The target was VapC, a bacterial ribonuclease that serves as the toxin in toxin–antitoxin systems. The site lay across neighboring helices and their adjoining loops, where a hydrophobic patch bordered a stretch rich in acidic residues. The binder was a nanobody. All structures here were modeled, so every effect on binding is a prediction rather than a measurement.

Target sequence: MATLIDSSVLIAAERGQLDFDAIAIDEDVAISAMTASELLHGVHRARTPAQRHRRQAFLEGLMAQLPVIAFDLIVARVHASLWADLAKRGVAVGERALMIGATAIAKGYAVATRDERSFPKIPGLKVSRL

Starting nanobody, numbered sequentially rather than by an antibody scheme: EVQLVESGGGLVKPGGSLRLSCAASGFTVSELIMAWFRQAPGKEREFVSAIRRSGRTYYADSVKGRFTISRDNAKNSLYLQMNSLRAEDTAVYYCAADYIILRPTGPNVNWYYWGQGTLVTVSS

Folding the sequences together gives this model.
Amino acid sequence: MATLIDSSVLIAAERGQLDFDAIAIDEDVAISAMTASELLHGVHRARTPAQRHRRQAFLEGLMAQLPVIAFDLIVARVHASLWADLAKRGVAVGERALMIGATAIAKGYAVATRDERSFPKIPGLKVSRL
Amino acid sequence: EVQLVESGGGLVKPGGSLRLSCAASGFTVSELIMAWFRQAPGKEREFVSAIRRSGRTYYADSVKGRFTISRDNAKNSLYLQMNSLRAEDTAVYYCAADYIILRPTGPNVNWYYWGQGTLVTVSS
């Protein structure tokens, strides 16, 4: 099964708190465009040139090694349906997690995440805990 | 600024041993994935060994069982212990580091940081 890697996993890896050996060797992996946006935001929020360089080098190295999955119209249709369904059920899911989850469902991915609160609430999403 | 400085190269007879060192500055050796590469005259640079933050190690088939990669956090250094050396091991050896390499033994050798290299010659 192909797997989208959530920013929580990538941030932990950047900080040396997580080893990619559990997921990167044996699976087809990707990130969503939303996850790329989050990491780029972190590059722009860096407080020193050295921190900016490290964050940018990490992100550019990552994107050179795996696909970045666009939030296209196919994903948007799934996202809108999930959003309406969750609203009808009164279930709160963060906007970021919903966009990533919609990308996963629309494109046939599971999500690897350290966020056990948001992603499991999304109907039809396969979540892989790291 | 990140710097990698290799040392320990030299002339050694076939069957001999040599230990290469790579002194790191600008980061702690456990914060990045680190590797050794080598380039023989007239050949492309090739992967030798890597060590992840977790300590998981990777080796090219040509060096498995003979070479050992390690690191020492106290000395902030990466090592390559080379045993049972052969003429084919003659090359300039390079230390490399990166923030993320998903498949260290894959065809992509575009690592972010490189040292200057140290020459190893295996000759009678």

The nanobody's CDR2 loop faced the acidic stretch. Its R52 and R56 formed salt bridges with target D21, and its S54 hydrogen-bonded to target D19 and D21. CDR3 covered the hydrophobic patch with Y99, I100 and L102.

The first variant carried I100→V in CDR3 and was expected to enhance affinity. Valine kept isoleucine's packing against target F20, F58, G61 and L62, along with the backbone hydrogen bond to Q65. Elsewhere, binder R52 gained a salt bridge with target D19. The smaller branched side chain may have let the nanobody settle more comfortably, and this became the best design so far.

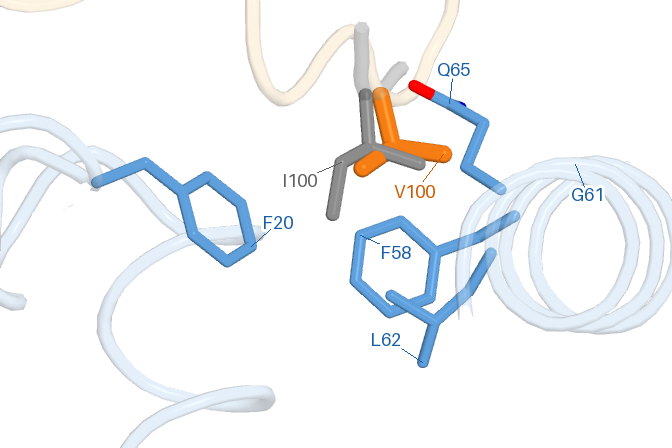
I100→V beside target F20, F58, G61, L62 and Q65, with the old side chain gray, the new one orange and target residues blue. Dashes in these pictures mark polar contacts in a single prediction; the text counts only contacts that most of the models share.

Combining R56→S with V100→L was expected to reduce affinity greatly. The variant could not be placed reliably on the target. Serine could not supply the salt bridge to target D21, and leucine presented a different shape to the hydrophobic patch. Either could have been responsible, and neither was kept.

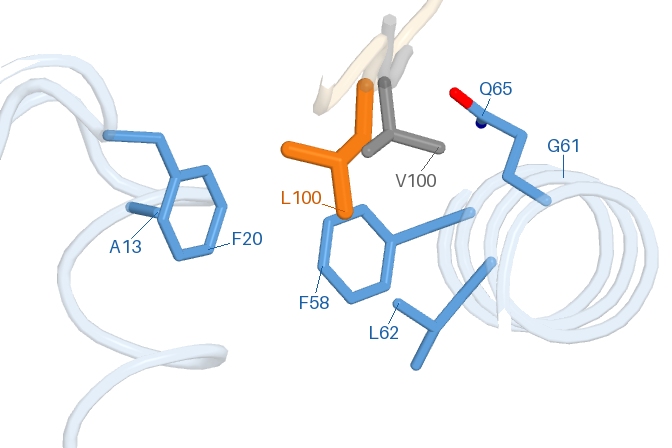
V100→L among target F20, F58, G61, L62 and Q65.

With R53→K in CDR2 and L102→I in CDR3, affinity was expected to be greatly enhanced. Lysine kept the hydrogen bond to the backbone of target E14 but rested against G16 instead of E14. Isoleucine preserved leucine's contacts with target F20, Q65 and L66, while binder V109 gained packing against target Q65. A closer overall fit was plausible, though neither replacement could be credited alone. Both were carried forward.

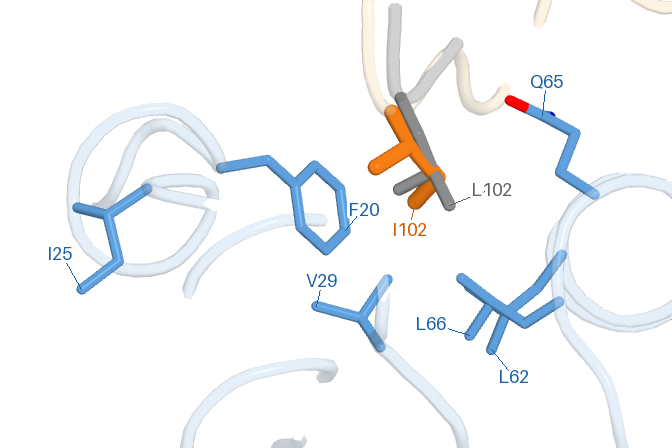
L102→I with target F20, I25, V29, L62, Q65 and L66.

The CDR3 replacement I101→G was expected to reduce affinity sharply and was set aside. Isoleucine had only grazed target F20 and Q65, yet no dependable binding arrangement emerged without it. Such light contacts did not explain the loss. Glycine may have loosened the loop between V100 and I102, which both gripped the target.

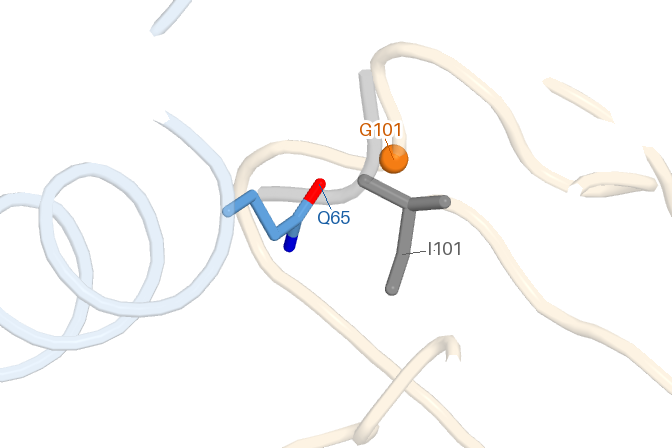
I101→G near target Q65.

The next variant paired K53→Y with Y99→S, and a large reduction in affinity was expected. Lysine had contacted target E14 and G16, while the ring of Y99 had lain against target R54, A57 and F58. Serine was probably too small to cover that helical surface, but the complex was too uncertain to apportion the loss. The pair was dropped.

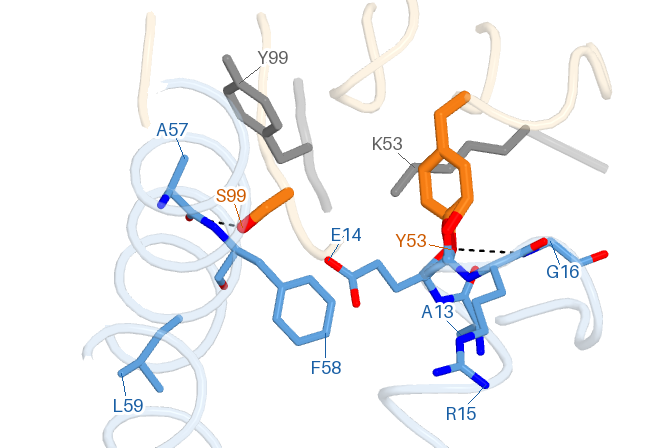
K53→Y and Y99→S with target E14, G16, A57 and F58.

K53→Y together with V100→S was also expected to reduce affinity greatly, leaving the best design so far unchanged. No clear binding mode was found. A small polar serine would be a poor substitute for valine against target F20, F58 and L62, although the tyrosine shared with the previous variant could have contributed to both losses.

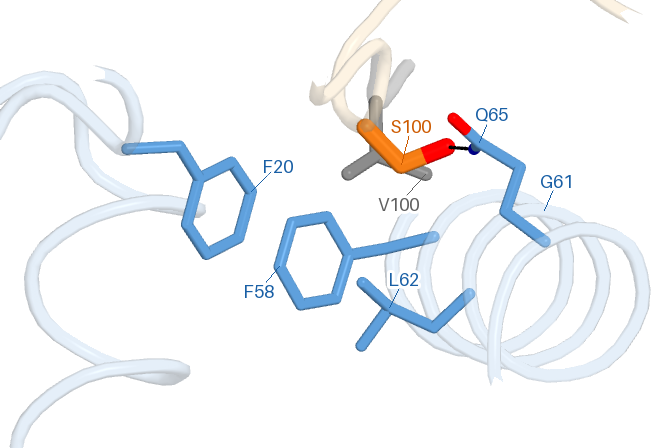
V100→S beside target F20, F58, G61, L62 and Q65.

The adjacent replacements V100→Y and I101→Y were expected to reduce affinity steeply and were not retained. Valine had sat close to the target helix at G61, where an aromatic ring might not fit, and another ring next door could have distorted the loop. Without a trustworthy model of the complex, both explanations remained tentative.

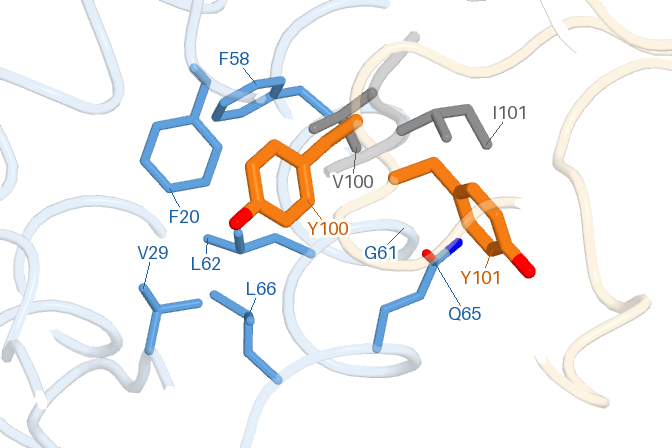
V100→Y and I101→Y with target F20, F58, G61, L62 and Q65.

A variant bearing S54→R in CDR2 and V109→N in CDR3 was expected to enhance affinity. Serine had hydrogen-bonded to target D19. Arginine lay along target Q17, L18 and D19, bonding to the backbone of Q17 and, through its own backbone, to D19. Binder R52 also engaged target D21 and A22 more closely. These gains apparently outweighed the fainter contact of N109 with target Q65 and the loss of binder R56's salt bridge. Both replacements entered the best design so far, their separate effects unknown.

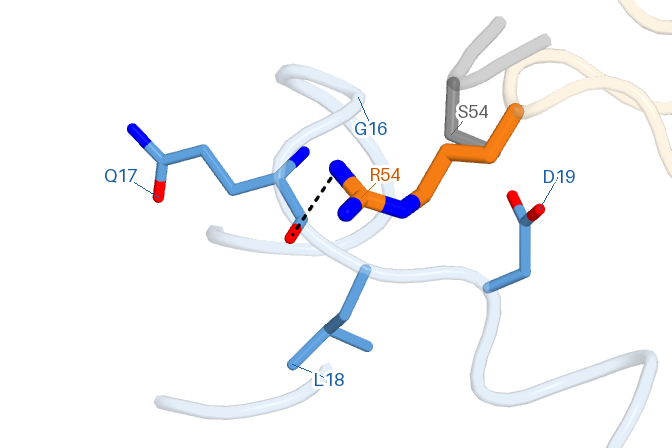
S54→R alongside target G16, Q17, L18 and D19.

Y99→H in CDR3 was expected to reduce affinity substantially. Histidine still met target R54, A57 and F58, but the nanobody shifted, and its R52 and R54 lost hydrogen bonds to target D21 and D19, respectively. The larger tyrosine ring may have helped seat the whole interface, and it was retained.

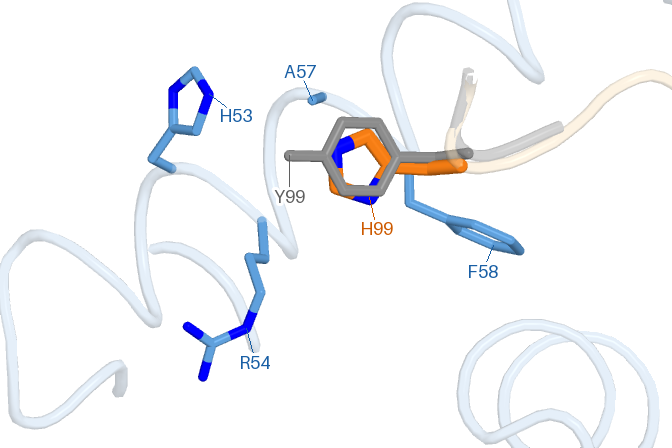
Y99→H against target H53, R54, A57 and F58.

For the CDR2 replacement R54→Y, the expectation was greatly reduced affinity. Tyrosine lay against target R15 and G16, giving up arginine's packing and hydrogen bonds along Q17 to D19. Binder R52 and R56 formed new salt bridges with target D19, but these apparently did not compensate for the lost fit along the loop. Arginine stayed.

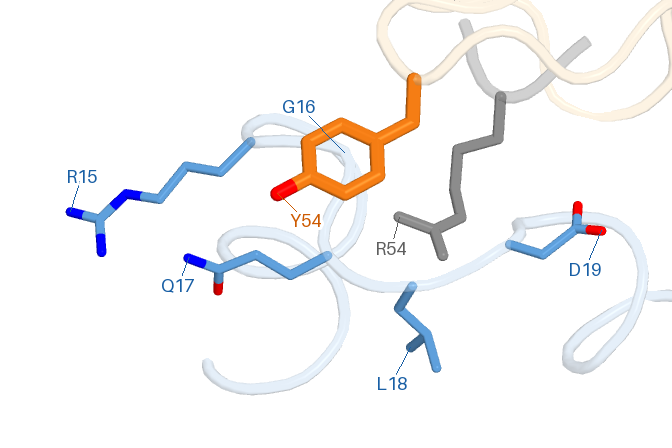
R54→Y beside the target segment from R15 to D19.

Introducing I101→E was expected to reduce affinity markedly, so isoleucine was kept. It had only brushed target D21 and Q65, and the glutamate variant had no well-defined placement. A negative charge near the target's acidic stretch may have been repelled. Alternatively, as suggested for glycine, the loop may have needed isoleucine to hold its shape.

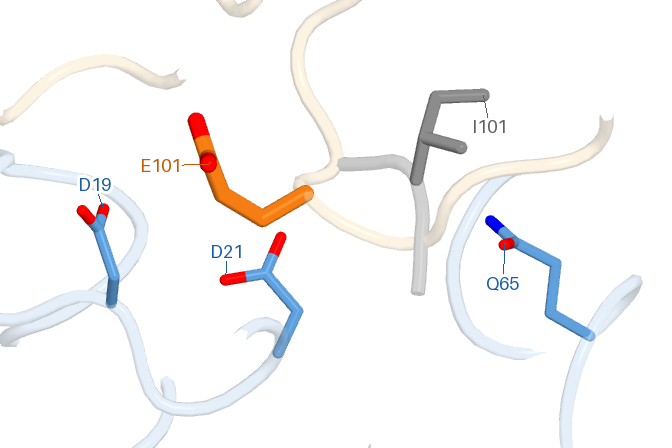
I101→E overlaid on the earlier design's pose, near target D19, D21 and Q65.

Together, R52→N and V100→I were expected to reduce affinity. Arginine had spanned target D19, D21 and A22, whereas asparagine reached only D21, with a hydrogen bond but no salt bridge. Isoleucine still occupied the hydrophobic patch. The lost charge pairing probably mattered, but isoleucine had already compared unfavorably with valine, so the cost may have been shared. Neither replacement was adopted.

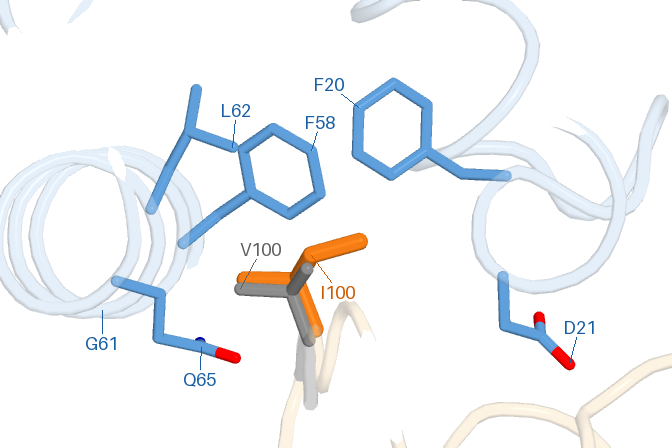
V100→I among target F20, D21, F58, G61, L62 and Q65.

R56→S in CDR2 with T105→R in CDR3 was expected to reduce affinity greatly and was not carried forward. Position 56 made only glancing contact before and after, and position 105 made no consistent contact, so local interactions offered little explanation. The nanobody did shift, and its R103 lost a hydrogen bond to the backbone of target I25.

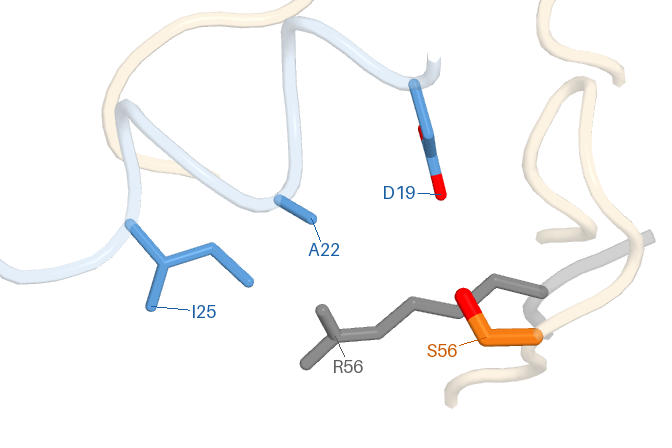
R56→S near target D19, A22 and I25.

When V100→L was combined with I102→A, affinity was expected to be much reduced. Alanine would lack the reach of isoleucine toward target A24, Q65 and L66, while leucine might fit poorly beside target G61 and L62. No reliable complex was obtained to distinguish these effects, and the variant was discarded.

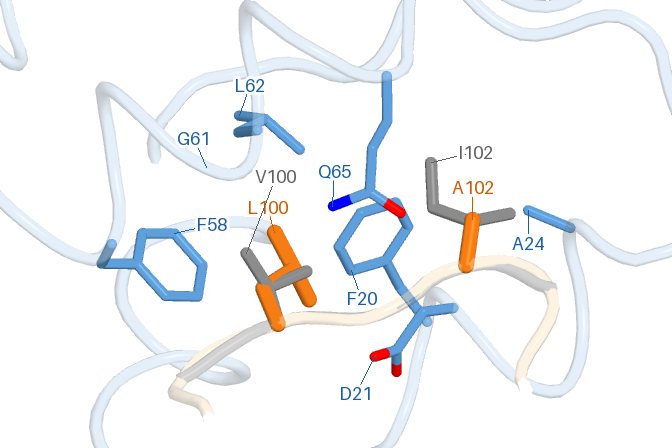
V100→L and I102→A overlaid on the earlier design's pose, with target A24, F58, L62 and Q65.

On its own, I102→H was expected to reduce affinity severely. Isoleucine had nestled against target A24, Q65 and L66, but with histidine the nanobody's position became uncertain. A flat, polar ring probably suited this largely nonpolar surface less well, and isoleucine remained.

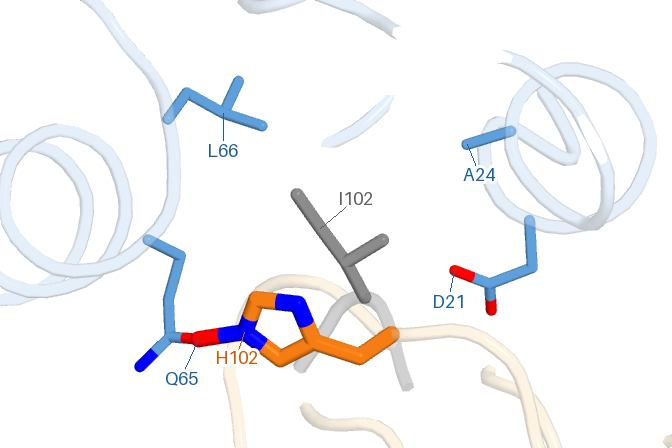
I102→H beside target D21, A24, Q65 and L66.

Another variant carried R54→N and V100→R, which were expected to reduce affinity greatly. Asparagine was probably too short to follow target Q17 to D19 as arginine had, and the new arginine brought a long, charged side chain to valine's place against target F58 and L62. No convincing bound arrangement resulted, and both replacements were rejected.

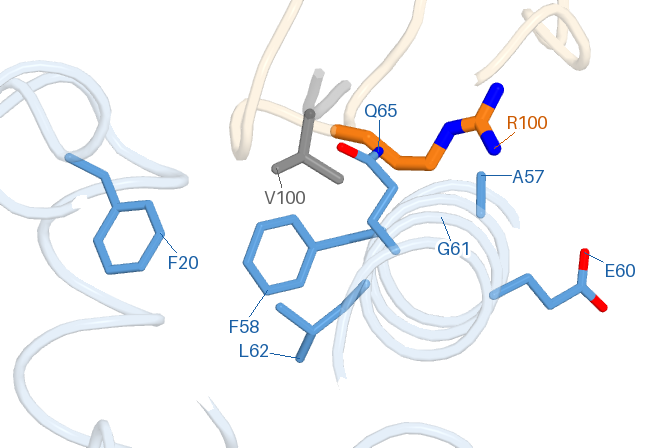
V100→R with target F20, F58, E60, G61 and L62.

Pairing I101→G with I102→L was expected to reduce affinity by a wide margin. Leucine kept the backbone hydrogen bond to target Q65 but leaned toward F20 and V29 instead of A24 and L66, and binder R52 lost some of its hold on target D21 and A22. Glycine had been very costly alone, so leucine's share was unclear. The pair was not kept.

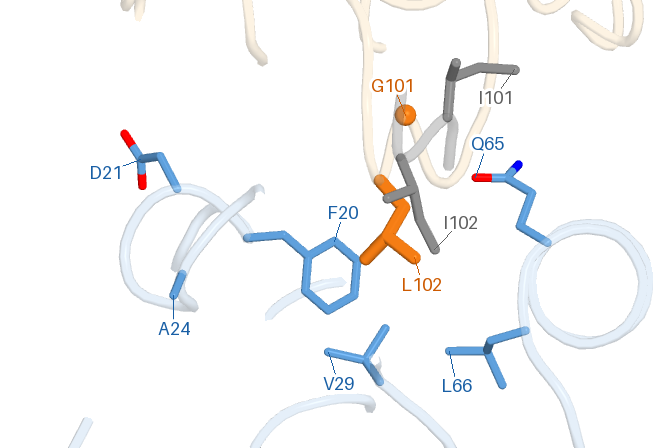
I101→G and I102→L with target F20, A24, V29, Q65 and L66.

The best design overall combined R53→K, S54→R, I100→V, L102→I and V109→N. Its interface was modeled with confidence, and its affinity was expected to be greatly enhanced over that of the starting nanobody.

Final sequence: EVQLVESGGGLVKPGGSLRLSCAASGFTVSELIMAWFRQAPGKEREFVSAIRKRGRTYYADSVKGRFTISRDNAKNSLYLQMNSLRAEDTAVYYCAADYVIIRPTGPNNNWYYWGQGTLVTVSS

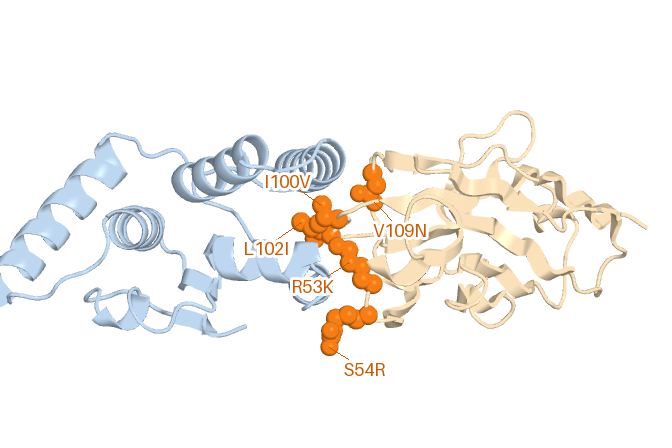
The final complex, with the target pale blue, the nanobody pale orange and side chains that differ from the start as orange spheres.

Against this target, the predictions favored compact hydrophobic side chains on the helical patch and long, basic ones along the acidic stretch. In CDR3, the β-branched V100 and I102 covered target F58, G61, L62 and L66 while making backbone hydrogen bonds to Q65. Tyrosine was preferred at 99, and isoleucine at 101 despite its slight contact. In CDR2, R52 paired with target D21 and R54 followed target Q17 to D19. Binder K53 and N109 were favored only as members of pairs.

The predictions disfavored histidine at binder positions 99 and 102, glycine or glutamate at 101, and tyrosine at 54. Leucine, serine, tyrosine or arginine at 100, tyrosine at 53, and removal of the arginine at 52 or 56 also accompanied weaker predicted binding, although each was tested only alongside another replacement.